The target was a PepSY domain-containing protein from Alphaproteobacteria.

Target sequence: MRKFALITLIALASPALAEDVSMDSKLGNTMEEVQASLAAMGYEVRKAEMEDGKIEVYFVRDGKMGEVYVSPETGAVTKLELKG

Starting nanobody, numbered sequentially along the chain: QVQLQESGGGLVQPGGSLRLSCAASGSAFSSYFMGWYRQDPGKGRELVALISPSGNALYAGSVKGRFTISRDNAKNTVYLEMSSLKPEDTAVYYCNALRVLRGNNVESFWGQGTQVTVSS

The predicted pose of the binder on its target:
Amino acid sequence: MRKFALITLIALASPALAEDVSMDSKLGNTMEEVQASLAAMGYEVRKAEMEDGKIEVYFVRDGKMGEVYVSPETGAVTKLELKG
Amino acid sequence: QVQLQESGGGLVQPGGSLRLSCAASGSAFSSYFMGWYRQDPGKGRELVALISPSGNALYAGSVKGRFTISRDNAKNTVYLEMSSLKPEDTAVYYCNALRVLRGNNVESFWGQGTQVTVSS
Repeated sequence: MRKFALITLIALASPALAEDVSMDSKLGNTMEEVQASLAAMGYEVRKAEMEDGKIEVYFVRDGKMGEVYVSPETGAVTKLELKG
Repeated sequence: QVQLQESGGGLVQPGGSLRLSCAASGSAFSSYFMGWYRQDPGKGRELVALISPSGNALYAGSVKGRFTISRDNAKNTVYLEMSSLKPEDTAVYYCNALRVLRGNNVESFWGQGTQVTVSS
């Protein structure tokens, strides 16, 4: 049974020009690497799982939700959905 | 428990180079993602570079091509090689150690910071 977990975030979240995740992003080849890359960019990971051979991660930043799929073979984003 | 100590900051002319080092204490260094962040007074910390346990690196767009992150797991040390420095690179630079825990939790530790000033 998977549950969303509280993530310890960096204390000051300013609108710095941090990297935004995009279709050009390489986030890593493992679930751990993808989660860490998103966390380092200031995203809160809500769910991470293997889906159809891809690393699928659901995240939030500044109240906006998103979902990314990453190929474990290339480390590259293969699908990105941003929701308002 | 990870303790981080940055060094190598200082005053440098535009176009110059610096190498930052971050020494980590602890036997689990090789399992951490290591990062460099920077911060101007009154602003939030900005990711500069991140390196995975296996050596894969990610950079902020503003430093790509000028900065290189690397790690030496035998020495428990992460580096930031900075070249073609510009006045806008002036900031306090912080080392960060990050590990993904069970249940999507993240464990994060910070160093004290080292000042980099790029000025004529």

Every structure and effect on binding described here was computed rather than measured.

The first mutant was L50V+N104P. The binder's Leu50, in CDR2, lay against target Ser37 and Ala40, while its CDR3 Asn104 touched target Val45 and hydrogen-bonded to the backbone of Arg46. Grafting the pair onto the starting design left its predicted grip about unchanged, so the start remained the reference, the best design so far. In a shifted pose, Val50 kept only Ala40, Pro104 lost the hydrogen bond, and framework Tyr37 settled against target Ala40. That new contact may have offset the losses.

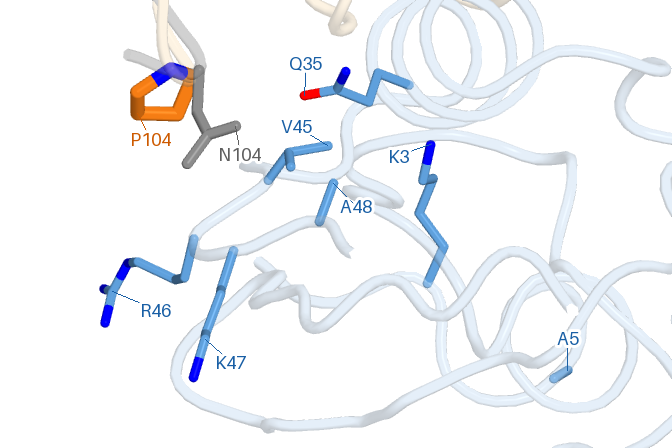
N104P near target Gln35, Val45 and Arg46, with the old side chain gray, the new one orange and target residues blue. The close-ups each come from a single predicted structure, whose polar contacts are dashed; the text counts only contacts that most of the models share.

N56D changed a CDR2 asparagine that only grazed target Asn29 and Glu33. In silico, this mutant's affinity declined steeply relative to the reference. No reliable bound structure emerged, but a plausible cause was repulsion between the new negative charge and the target's Glu33.

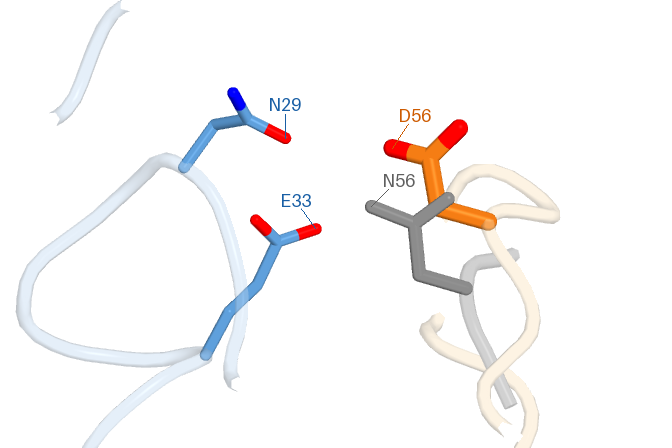
N56D beside target Asn29 and Glu33.

V100Y replaced a CDR3 valine that rested on Gln35 and Ala36 of a target helix. As a result of the swap, predicted affinity decreased sharply. The binder could not be placed with confidence; the tyrosine ring was perhaps too large for a position so close to the helix.

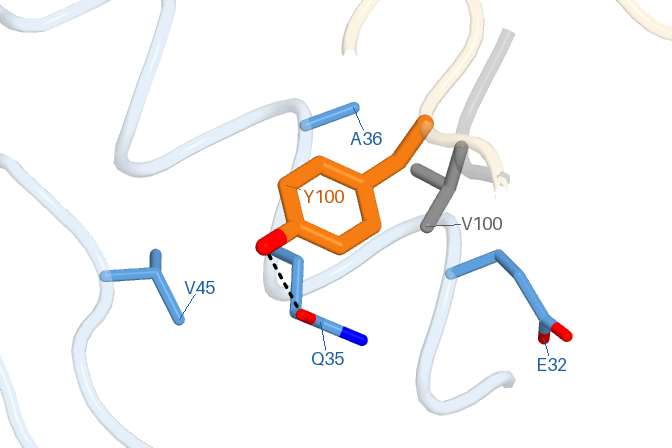
V100Y with target Glu32, Gln35, Ala36 and Val45.

N104Y exchanged the CDR3 asparagine that met Val45 and the Arg46 backbone on a target strand. With N104Y in place, modelled binding rose, and this mutant became the reference. Tyr104 lay along target Val45, Arg46, Lys47 and Ala48 and hydrogen-bonded to the Ala48 backbone. The pose moved, and binder Leu58 gained contact with target Leu27. Tyrosine probably suited the strand because it covered more surface while still offering a hydrogen bond.

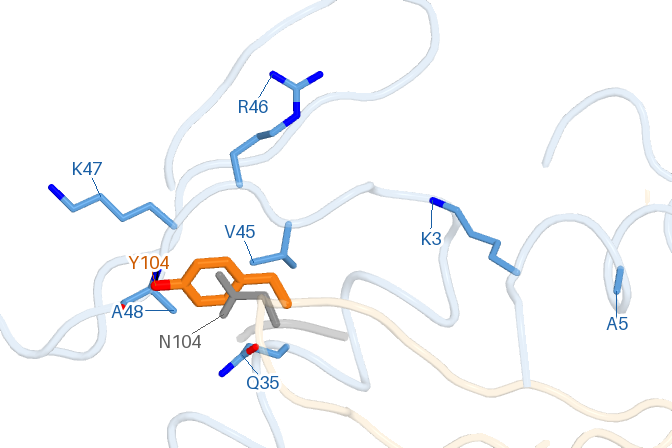
N104Y with target Val45, Arg46, Lys47 and Ala48.

Y104G removed the side chain spanning target Val45 to Ala48. Following this swap, the binder was predicted to bind far less tightly. Gly104 merely brushed target Gln35, the pose changed, and binder Val100 came away from target Glu32. Lost packing on the strand was the likely cause, possibly compounded by a floppier loop.

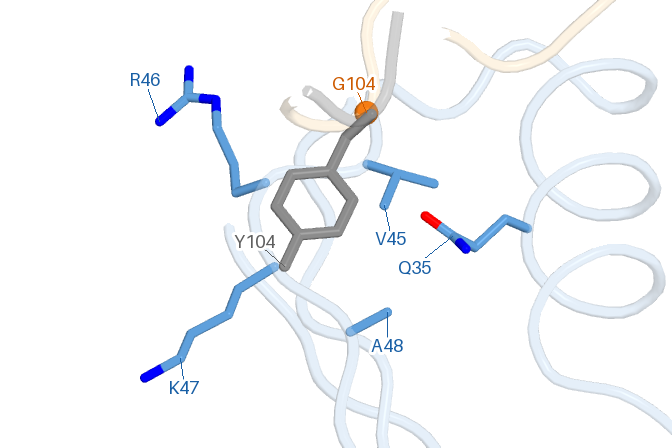
Y104G with target Gln35 and Val45 through Ala48.

L50H+S108F altered the CDR2 leucine lying on target Ser37 and Ala40 and a CDR3 serine with no lasting target contact. Given both swaps, the binder was expected to bind better, and they joined N104Y in the reference. His50 reached target Ala36 as well as Ser37 and Ala40, while Phe108 and binder Val106 both met target Ala39. The repositioned binder gave up hydrogen bonds from Ser52 and Asn56 to target Glu33, along with Leu58's contact with target Leu27. Fuller coverage of the helix's alanines may have outweighed those losses, though neither swap could be credited alone.

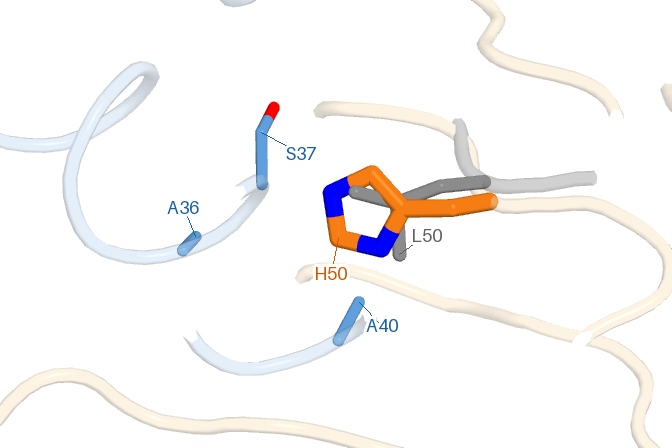
L50H beside target Ala36, Ser37 and Ala40.

V106W enlarged the CDR3 valine that now sat on target Ala39. Grafting it onto the reference loosened the binder's predicted grip. Trp106 kept Ala39 and added target Glu44, but the pose shifted. Making room for the bulky indole may have cost more than the extra contact returned.

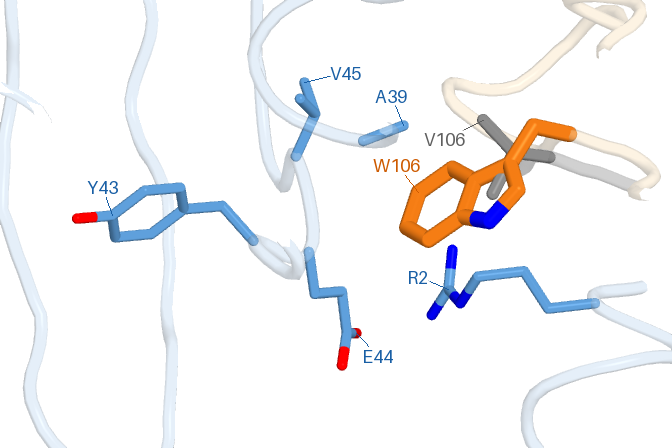
V106W with target Ala39, Tyr43, Glu44 and Val45.

Y104G was then made in the reference carrying His50 and Phe108, where Tyr104 still covered target Val45 to Ala48. In silico, the mutant's affinity declined. Gly104 again only skimmed target Gln35, and although binder Leu98 picked up target Ala40, this apparently could not replace the tyrosine's packing and hydrogen bond.

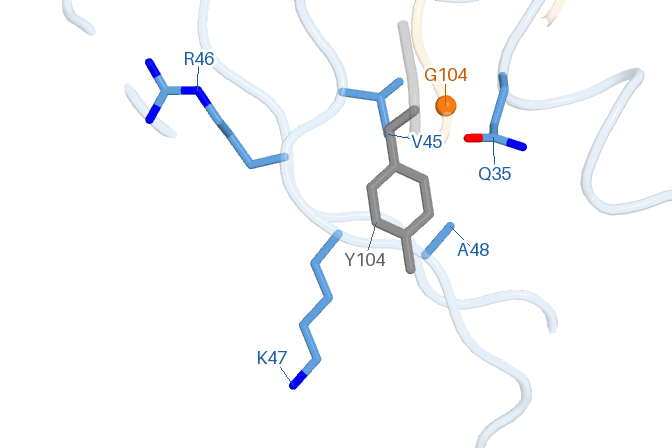
Y104G near target Gln35, Val45, Arg46, Lys47 and Ala48.

L98M replaced a CDR3 leucine in contact with target Ala36. Computed affinity roughly held as a result, and the reference kept leucine. Met98 spread over target Ala36, Ala39 and Ala40; binder Asn56 hydrogen-bonded to target Glu33, and Tyr104 reached target Gln35. However, Phe108 lost Ala39, suggesting that the flexible methionine partly took over surface that was already covered.

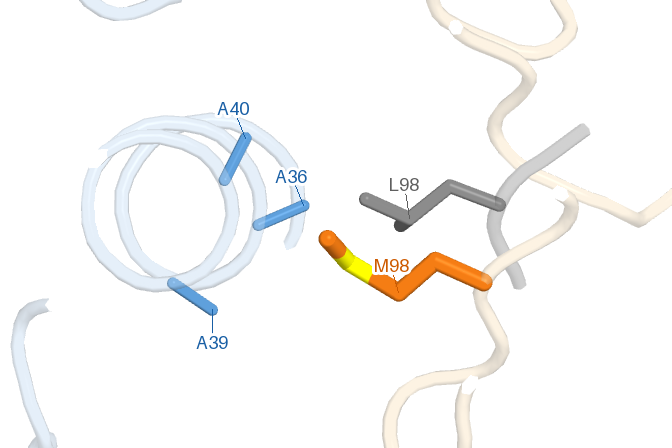
L98M with target Ala36, Ala39 and Ala40.

F33R put a positive charge in place of the CDR1 ring lying across target Glu32, Glu33 and Ala36. With F33R in place, predicted binding fell a long way. Arg33 engaged neither glutamate, instead touching target Ala36 and Ser37 and hydrogen-bonding to the latter. In the altered pose CDR3 gained some contacts, but binder Leu47 lost target Ala40 and His50 lost Ala36. This acidic patch seemed better served by a flat ring against its side-chain carbons than by an opposite charge.

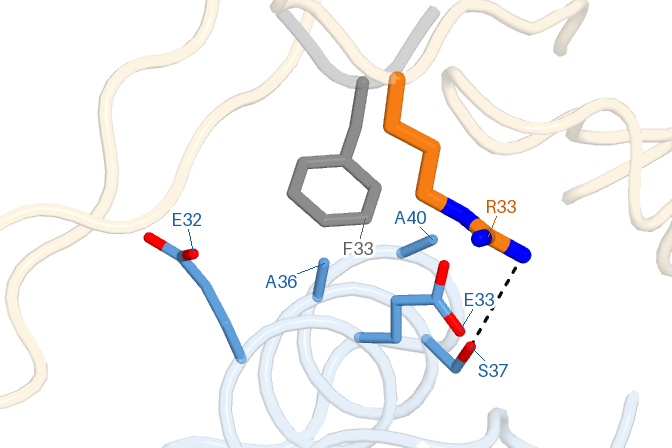
F33R with target Glu32, Glu33, Ala36 and Ser37.

S52A took the hydroxyl off a CDR2 serine that had only marginal contact with target Glu33. Following the swap, the binder was predicted to bind more tightly, and S52A was carried into the reference. Ala52 nestled against Glu33, and in the adjusted pose binder Asn56 regained its hydrogen bond to that glutamate. Removing a hydroxyl that no longer bonded to the target probably allowed a closer fit at less cost in displaced water.

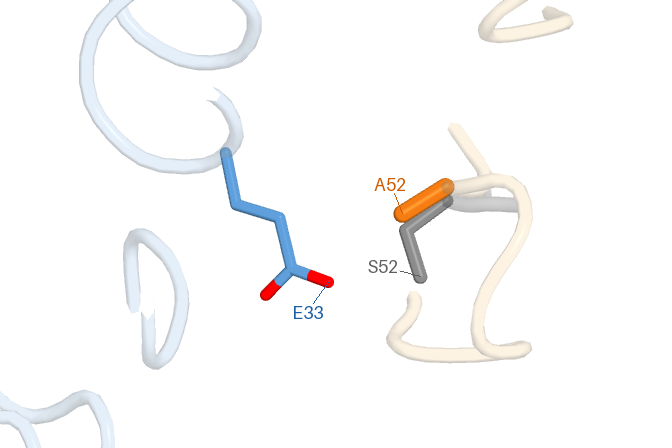
S52A beside target Glu33.

A57T+V106W changed a CDR2 alanine with no persistent target contact and the CDR3 valine on target Ala39. Given this pair, the binder was expected to bind worse. Thr57 still had no stable partner, and Trp106 touched target Lys3, Ala39 and Glu44. Meanwhile binder Glu46 parted from target Leu17, and His50 from target Ser37. Tryptophan was the likelier cause, having been unfavorable alone, although a contribution from threonine could not be excluded.

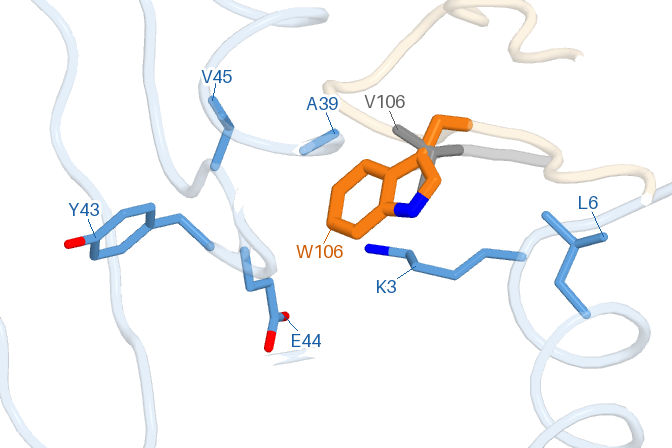
V106W with target Lys3, Ala39, Tyr43 and Glu44.

L98F introduced a ring where the CDR3 leucine met target Ala36. Grafting it onto the reference greatly loosened the modelled grip. Phe98 still touched only Ala36, while the binder moved and its His50 lost target Ser37. These small contact changes did not explain so large a drop, though a rigid ring may have fitted poorly where leucine and methionine could adapt.

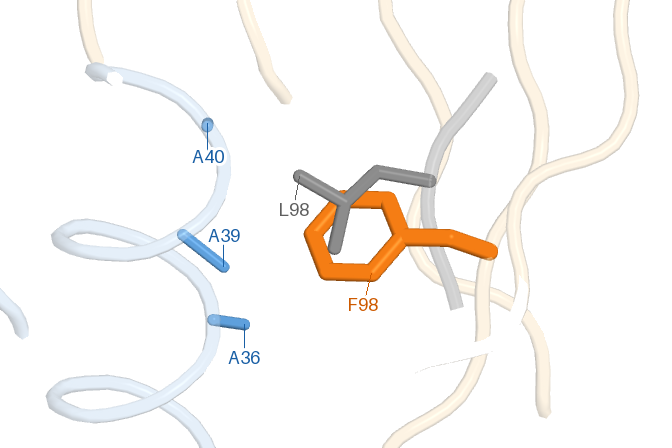
L98F near target Ala36, Ala39 and Ala40.

V100I added one carbon to the CDR3 valine, which in this reference touched target Glu32 and Ala36. In silico, affinity was on par with the reference, and valine stayed. Ile100 kept both contacts and added target Gln35 as the pose shifted. The position seemed to have room for a slightly larger aliphatic group, in contrast to the earlier tyrosine.

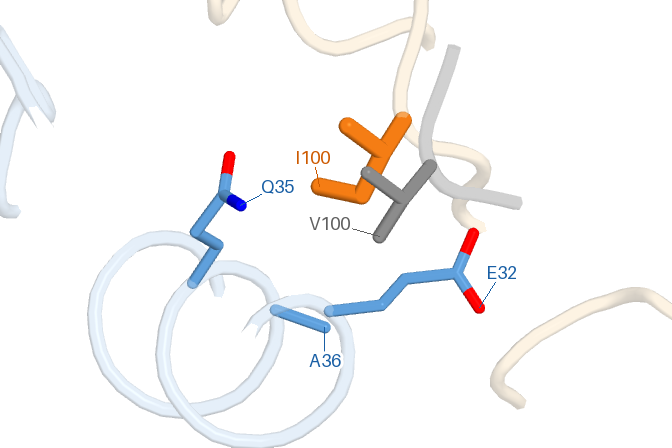
V100I with target Glu32, Gln35 and Ala36.

S54G removed a CDR2 side chain that hydrogen-bonded to target Glu33. Predicted affinity more or less held as a result, and the swap was not kept. Gly54 made no consistent target contact. The serine's bond was probably worth little, as is common when water can satisfy the same groups.

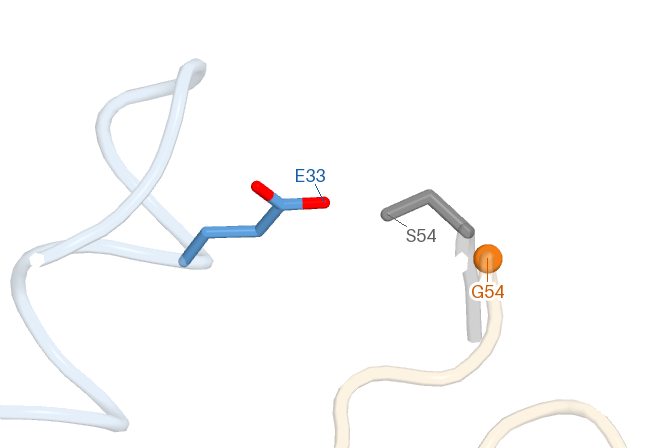
S54G beside target Glu33.

H50S+L98I changed the CDR2 histidine covering target Ala36, Ser37 and Ala40 and the CDR3 leucine on Ala36. With both in place, computed binding fell markedly. The pose moved, leaving Ser50 scarcely in reach of Ala40 and Ile98 on Ala40 instead of Ala36. Uncovering the middle of the target helix was the likely reason, but the share of each swap was unknown.

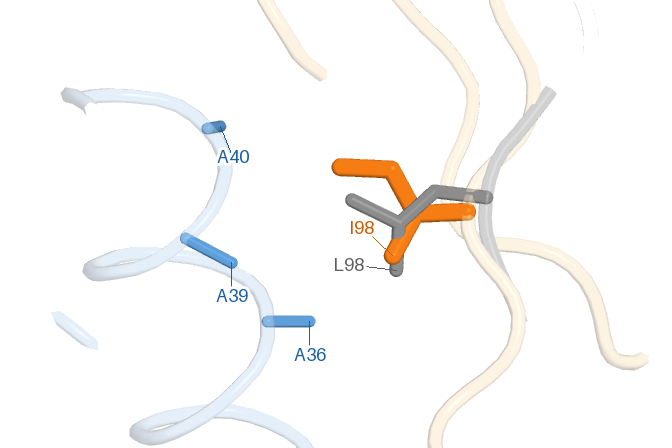
L98I with target Ala36, Ala39 and Ala40.

The best design overall was L50H+S52A+N104Y+S108F. It was predicted to bind far better than the start, with a confidently modelled interface.

Final sequence: QVQLQESGGGLVQPGGSLRLSCAASGSAFSSYFMGWYRQDPGKGRELVAHIAPSGNALYAGSVKGRFTISRDNAKNTVYLEMSSLKPEDTAVYYCNALRVLRGYNVEFFWGQGTQVTVSS

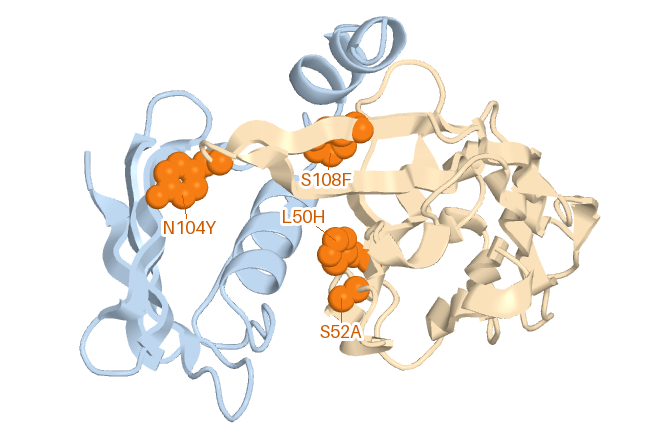
The whole final complex, with the target pale blue, the binder pale orange and the side chains that differ from the start as orange spheres.

The predictions favored a binder that closely covered the target helix from Glu32 to Met41 and reached the strand from Val45 to Ala48. On the strand, they favored tyrosine at binder position 104, supplying both broad packing and a hydrogen bond to the target backbone. On the helix, they favored the ring of Phe33, medium-sized nonaromatic side chains at 98 (leucine or methionine) and 100 (valine or isoleucine), and a compact valine at 106. His50 and Phe108, supported only as a pair, extended that cover over the target's alanines. Around target Glu33, the preferred binder residues were a small nonpolar Ala52 and a neutral, hydrogen-bonding Asn56, whereas the Ser54 hydroxyl was dispensable.

The predictions disfavored aspartate at binder position 56, arginine at 33, glycine at 104, serine at 50 combined with isoleucine at 98, and the aromatic residues tried at 98, 100 and 106. Touching more of the target was not enough by itself: a larger side chain appeared to help only where it fitted without too much cost to the rest of the interface.